# Reshaping a nanobody against a YlxR domain

The surface this nanobody covers, on a bacterial YlxR domain-containing protein, consists mainly of one face of a helix, the loop after it and a neighbouring strand. All structures and effects described here are computed predictions and may not reflect real binding.

Target: MAEVTNKSRPRHVPQRTCVACRRTTVKRDLVRIVRTPEGTVEIDASGKKSGRGAYLCRAQQCWQSALKKERLDYALKTKLTPAEKEALLQYAHSLPAQSEEG

Starting nanobody: EVQLQASGGGLVQPGGSLRLSCAASGITTIPAVMSWYRQAPGKQREVVATIDTGLTPNYQDSVEGRFTISRDMAKNTVYLQMNSLKPEDTAVYFCNALPTSGGLNLYWGQGTQVTVSS

Residues are numbered sequentially along each chain, without an antibody numbering scheme. The nanobody's CDR3 loop spans the target's strand (Val41 to Ile43) and helix (Glu84 to Ser94), while CDR1, CDR2 and the framework meet the helix. Each trial alters the nanobody and is compared with the baseline, the best design so far.

## Trial 1: N58Y and L104I

Could N58Y with L104I weaken the interaction?

Result: Yes, it likely weakens it. In the baseline, CDR2's Asn58 grazes target His93 and Ser94, while CDR3's Leu104 nestles between strand and helix, against target Val41, Glu42, Ile43, Glu84, Ala87 and Leu88. Isoleucine branches closer to the backbone and may fit poorly, but the variant has no reliable pose to check.

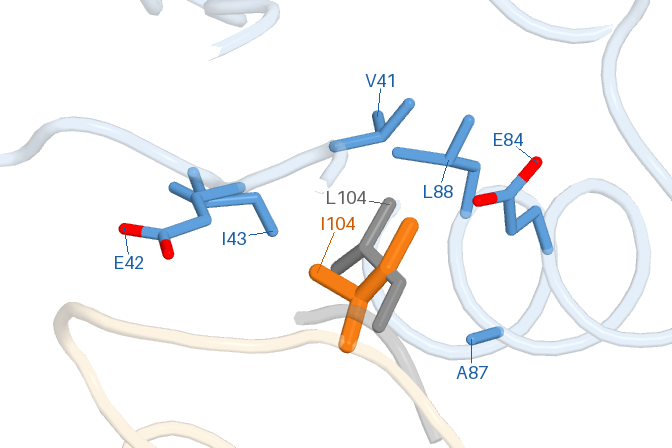
L104I beside target Val41, Ile43, Ala87 and Leu88, with the old side chain gray, the new one orange and target residues blue. Dashes in these pictures mark polar contacts in a single prediction; the text goes by what most predictions agree on, which may be fewer bonds.

## Trial 2: T29S, T53S and L106V

With T29S, T53S and L106V, is binding tightened or loosened?

Result: Tightened, by the look of the prediction, and this becomes the baseline. Positions 29 and 53 make no lasting target contact before or after. In CDR3, the smaller Val106 keeps target Ala87 and Gln90 but leaves Glu86. Nanobody Asn58 settles against target Ser94, while nanobody Ser35 loses its hydrogen bond to Gln90. No single substitution can take the credit.

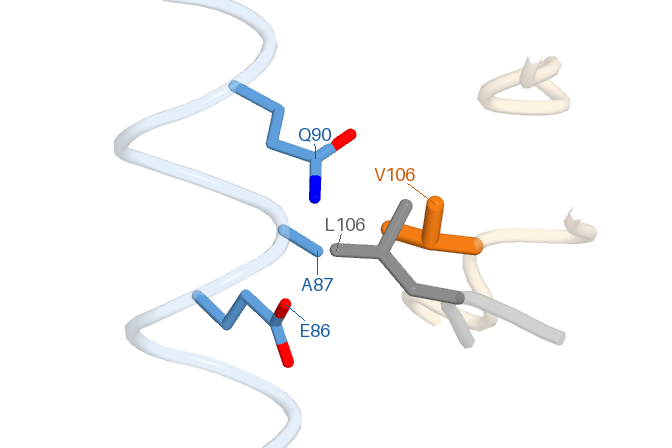
L106V beside target Glu86, Ala87 and Gln90.

## Trial 3: T50G and L98F

What do T50G and L98F do to predicted binding?

Result: Decline. CDR2's Thr50 rests on target His93 and Ser94 and hydrogen-bonds to the His93 backbone; glycine only brushes Ser94. In CDR3, Phe98 keeps leucine's contacts with target Ala87 and Tyr91 and adds Ile43, which nanobody Leu104 loses. The ring may simply displace its neighbour.

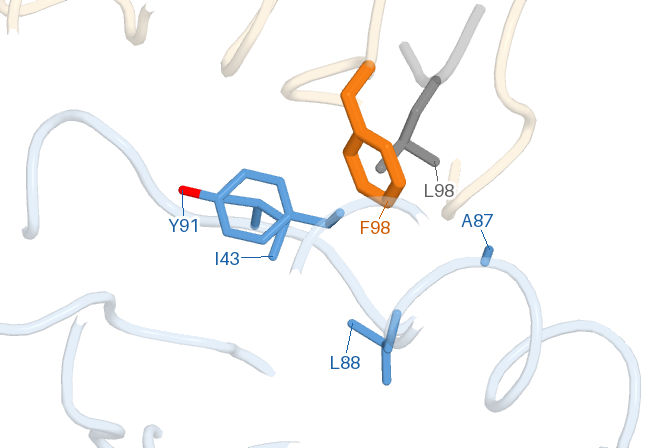
L98F beside target Ile43, Ala87, Leu88 and Tyr91.

## Trial 4: L98S and L104S

Could L98S with L104S weaken the interaction?

Result: Yes, it likely weakens it greatly, and no dependable pose emerges. These leucines cover the greasy patch around target Ala87, Leu88 and Tyr91. Small, polar serines would probably leave it unfilled.

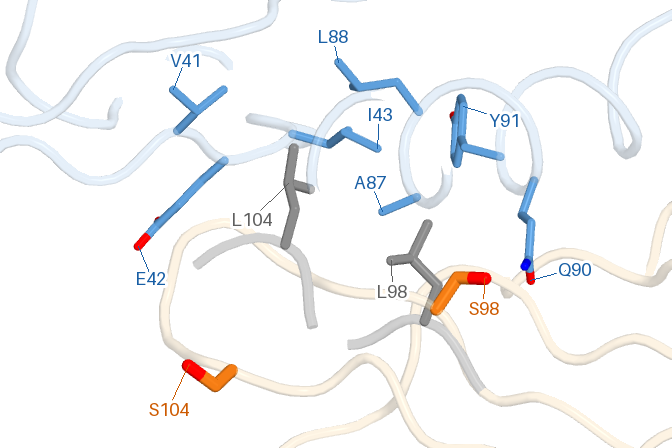
L98S and L104S laid onto the baseline's pose, near target Val41, Ile43, Ala87 and Tyr91.

## Trial 5: T50I, N58D and L104I

With T50I, N58D and L104I, is binding tightened or loosened?

Result: Much loosened, the prediction suggests, with the pose uncertain. Isoleucine lacks Thr50's hydroxyl, and aspartate cannot donate a hydrogen bond as Asn58 may to the backbone of target Leu95. Either could add to the reshaping of Leu104.

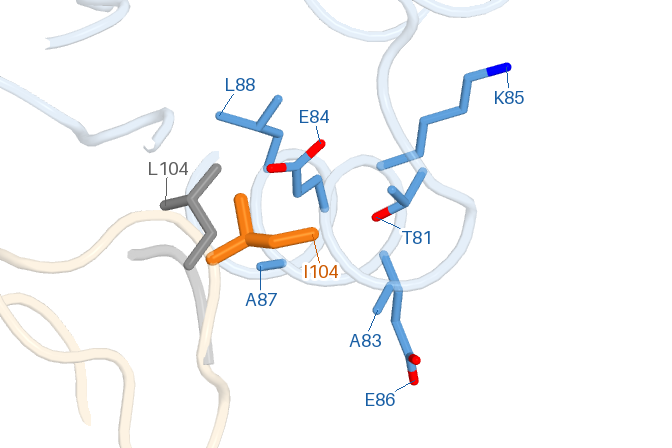
L104I laid onto the baseline's pose, near target Glu84, Ala87 and Leu88.

## Trial 6: A32S, T100I and N105K

What change in predicted binding follows A32S, T100I and N105K?

Result: None, so the baseline stays. CDR1's Ser32 touches target Tyr91 less than alanine does. In CDR3, Ile100 gives up a backbone hydrogen bond to target Lys49 and grazes Ile43, while Lys105 just reaches Ala87. Nanobody Tyr37 gains a hydrogen bond to target Gln90, perhaps offsetting contacts lost by nanobody Asn58 and Gly102.

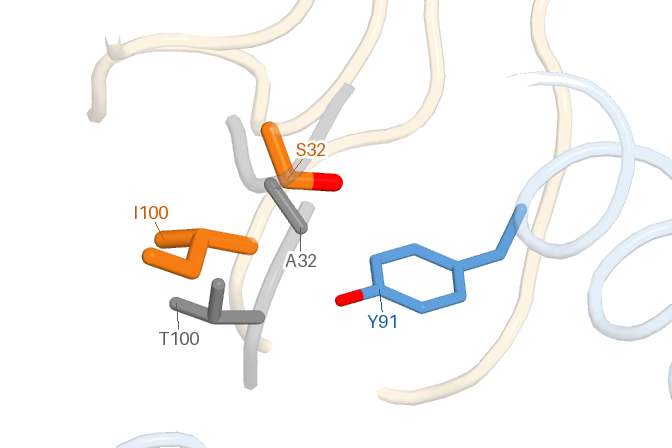
T100I and A32S, with target Tyr91.

## Trial 7: N96G and S101K

Could N96G with S101K weaken the interaction?

Result: Unlikely; predicted binding stays similar, and the baseline is kept. Glycine removes the hydrogen bond from CDR3's Asn96 to target Gln90, and Lys101 loses serine's light touch on target Glu42 and Lys49. The loop's backbone bonds to those two also go, while nanobody Tyr37 gains contact with target His93. These polar links appear dispensable here.

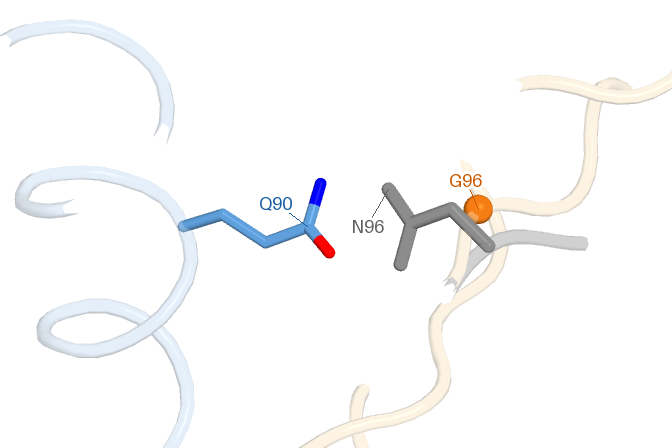
N96G beside target Gln90.

## Trial 8: N58Y and G102R

With N58Y and G102R, is binding tightened or loosened?

Result: Sharply loosened, by the look of it, with no trustworthy pose predicted. Tyrosine may be too bulky for Asn58's place beside target Ser94 and Leu95. CDR3's Gly102 bonds to target Glu42 through its backbone; arginine offers a complementary charge but may not tolerate the same turn.

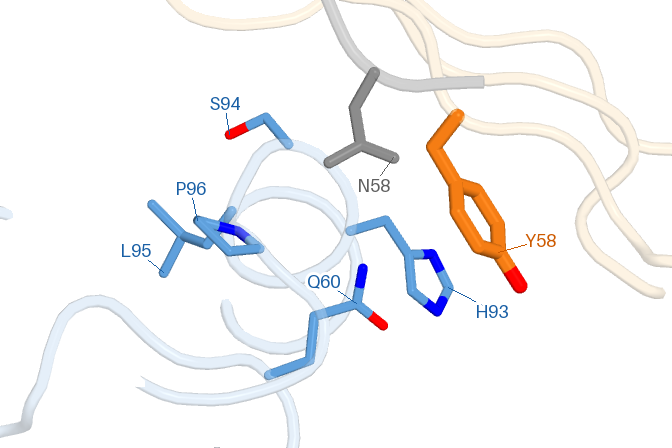
N58Y beside target His93, Ser94, Leu95 and Pro96.

## Trial 9: V33K and N58S

What do V33K and N58S do to predicted binding?

Result: Decline, a large one, with the pose unresolved. CDR1's Val33 lies against target Tyr91 and Ser94, where lysine could bury an unpaired charge. Serine may be too short to reach the target backbone as Asn58 does.

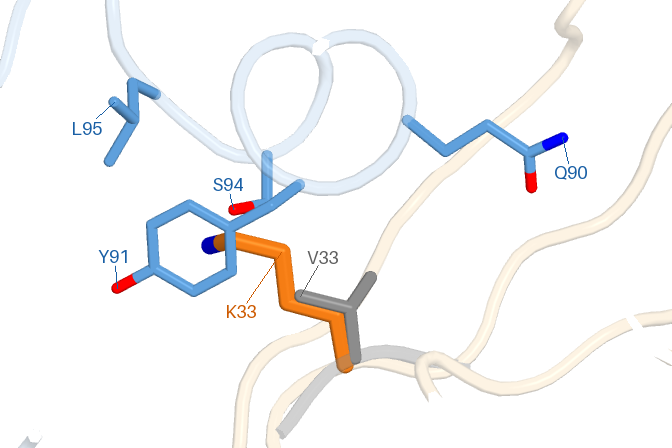
V33K laid onto the baseline's pose, near target Gln90, Tyr91, Ser94 and Leu95.

## Trial 10: V33I and T100I

Could V33I with T100I weaken the interaction?

Result: Unlikely; it should stay similar in the model, and the baseline stands. Ile33 keeps valine's contacts with target Tyr91 and Ser94, suggesting room for a slightly larger hydrophobe. Ile100 loses the bond to target Lys49, and nanobody Asn58 lets go of Ser94 and Leu95, without evident cost.

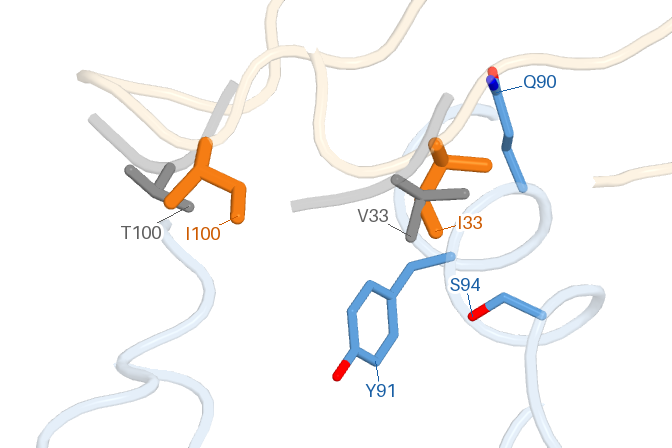
V33I and T100I, with target Gln90, Tyr91 and Ser94.

## Trial 11: L98W and S101Q

With L98W and S101Q, is binding tightened or loosened?

Result: Greatly loosened, as predicted, and the placement is unreliable. Ser101 hardly engages the target, so suspicion falls on tryptophan, which may overfill Leu98's space against target Ala87 and Tyr91.

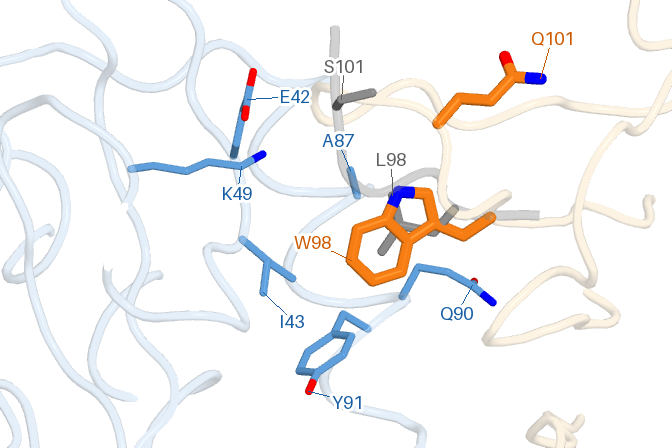
L98W and S101Q, with target Glu42, Lys49, Ala87 and Tyr91.

## Trial 12: D52E and V106D

What do D52E and V106D do to predicted binding?

Result: Decline, a steep one, without a settled pose. CDR2's Asp52 forms a salt bridge with target Arg58, which the longer glutamate might misalign. Asp106 replaces valine's packing on target Ala87 and Gln90 with a negative charge that nearby Glu86 could repel.

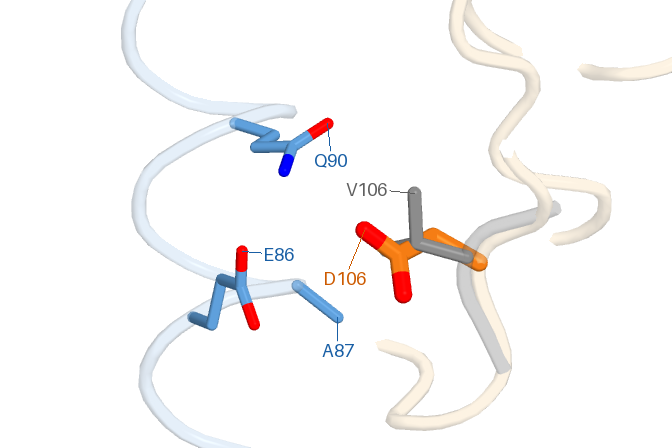
V106D laid onto the baseline's pose, near target Glu86, Ala87 and Gln90.

## Trial 13: N58D and L104V

Could N58D with L104V weaken the interaction?

Result: Yes, it likely weakens it severely, leaving the pose in doubt. Valine is hydrophobic but probably too short to span the target's strand and helix as Leu104 does. The accompanying loss of Asn58's amide could matter too.

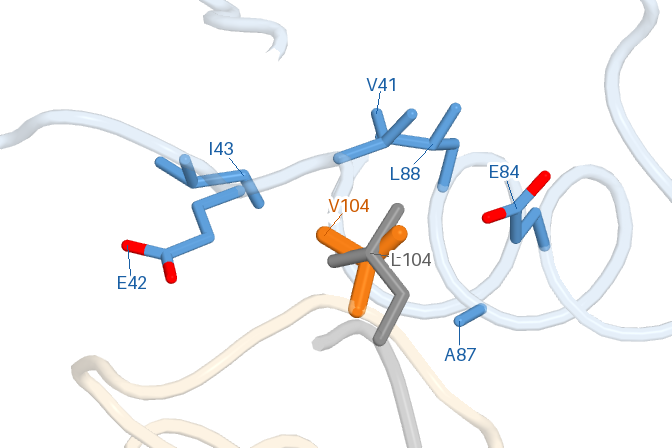
L104V beside target Val41, Ile43, Ala87 and Leu88.

## Trial 14: A32L, T50L and L98M

With A32L, T50L and L98M, is binding tightened or loosened?

Result: Loosened, by the look of it, with no firm pose predicted. Leu32 may crowd target Tyr91, Leu50 cannot make threonine's side-chain hydrogen bond, and flexible Met98 may fit less snugly on target Ala87 and Tyr91 than leucine.

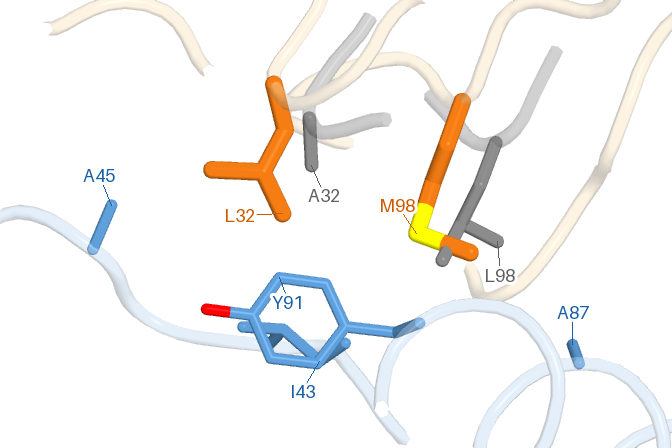
L98M and A32L, with target Ile43, Ala45, Ala87 and Tyr91.

## Trial 15: T50H, D52Q and L98W

What do T50H, D52Q and L98W do to predicted binding?

Result: Decline, a large one, with no convincing pose. Gln52 removes the charge that pairs with target Arg58. His50 and Trp98 bring rings against the target's helix, where the baseline's smaller side chains may already fill the space.

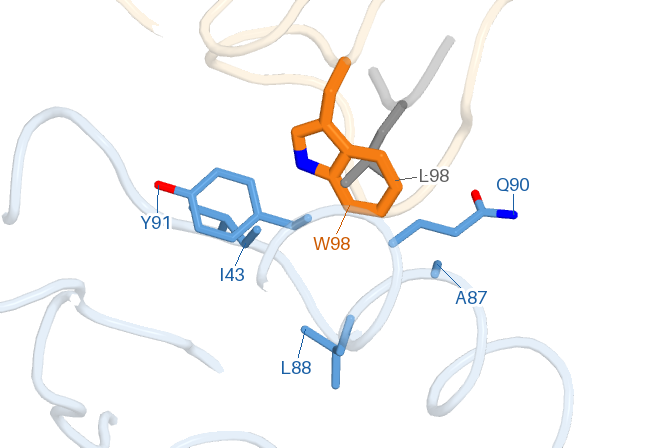
L98W beside target Ile43, Ala87, Gln90 and Tyr91.

## Trial 16: P99I and N105R

Could P99I with N105R weaken the interaction?

Result: Unlikely; it is predicted to strengthen it greatly, and this becomes the baseline. Neither original CDR3 residue holds the target; Ile99 still does not, and Arg105 only skims Ala87. Nanobody Thr100, however, trades its bond to target Lys49 for a backbone-to-backbone one with Ile43, which nanobody Leu104 releases. Framework Tyr37 now packs against and hydrogen-bonds to target His93.

Removing proline may let the loop settle along the strand, and arginine may suit the nearby target glutamates, but their contributions cannot be separated.

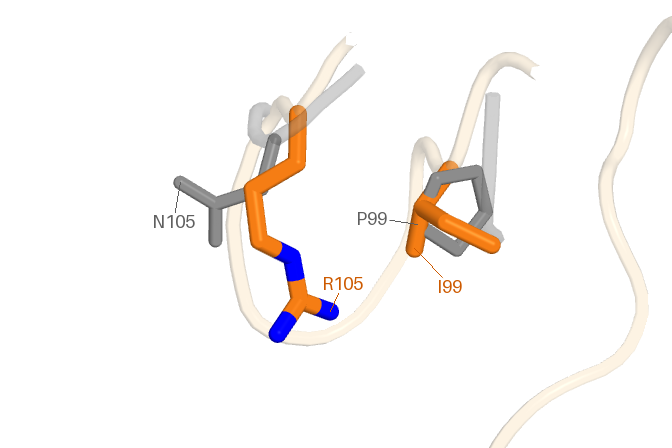
N105R and P99I, with no target residue close enough to be drawn.

## Trial 17: N96D and V106T

With N96D and V106T, is binding tightened or loosened?

Result: Loosened, the prediction suggests. Asp96 loses asparagine's hydrogen bond to target Gln90. Glycine loses it too without apparent cost in trial 7, so the added charge is the likelier problem. Thr106 keeps valine's contacts with target Ala87 and Gln90, though its polarity may suit them less.

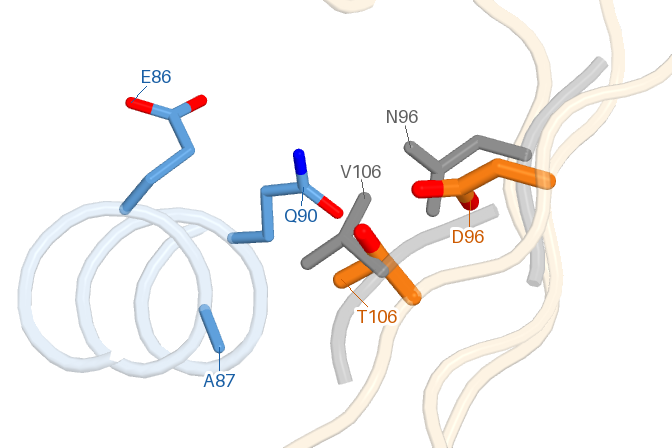
V106T and N96D beside target Glu86, Ala87 and Gln90.

## Trial 18: N58I, T100M and V106F

What do N58I, T100M and V106F do to predicted binding?

Result: Decline, a marked one, with no reliable pose. Isoleucine cannot reproduce Asn58's hydrogen bonds to the backbone of target His93 and Leu95. Met100 might disturb the pairing with target Ile43, and Phe106 may be too large against Ala87 and Gln90.

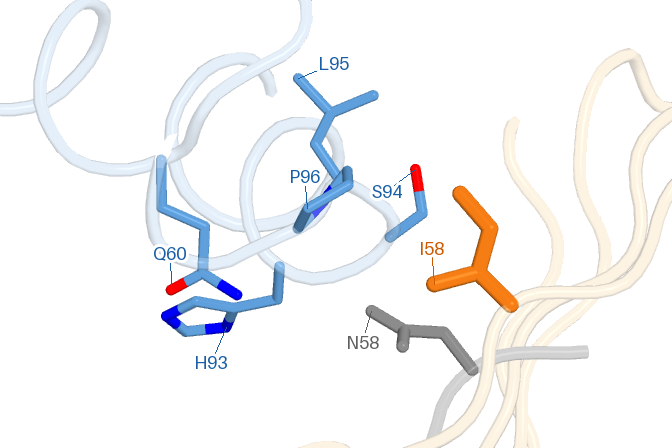
N58I beside target His93, Ser94, Leu95 and Pro96.

## What this target wants

The best design comes from trial 16 and carries T29S, T53S, P99I, N105R and L106V. It is predicted to bind far better than the start, with a confidently modelled interface.

Final nanobody: EVQLQASGGGLVQPGGSLRLSCAASGITSIPAVMSWYRQAPGKQREVVATIDSGLTPNYQDSVEGRFTISRDMAKNTVYLQMNSLKPEDTAVYFCNALITSGGLRVYWGQGTQVTVSS

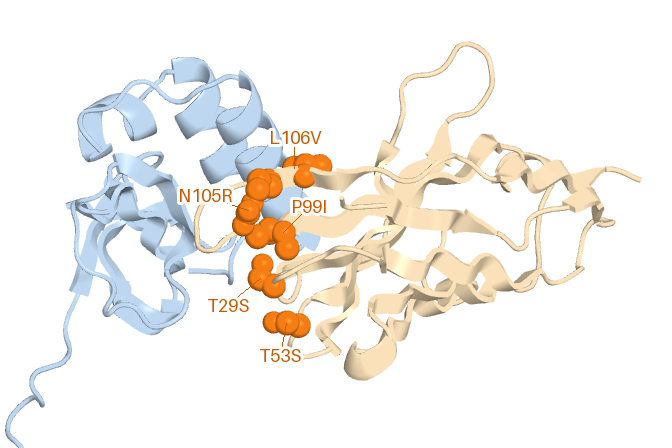
The whole final complex, with the target pale blue, the nanobody pale orange and side chains that differ from the start as orange spheres.

Every trial combines substitutions, so preferences at individual positions are inferences. The predictions favor leucines at nanobody positions 98 and 104, covering target Val41, Ala87, Leu88 and Tyr91. They also favor compact hydrophobes along the helix: valine or isoleucine at 33, and valine at 106.

Around target His93 to Leu95, they favor the nanobody's small polar Thr50 and Asn58, supported by framework Tyr37 and Val47. Nanobody Asn96 and Trp108 supply hydrogen bonds to target Gln90 and Glu86. Along the strand, the favored CDR3 carries Ile99 and Arg105 and uses the backbone of Thr100 and Gly102 to hold target Ile43 and Glu42.

The predictions argue against replacing either leucine, Thr50 or Asn58, against bulky rings at 50, 98 or 106, and against charge at 33, 96 or 106.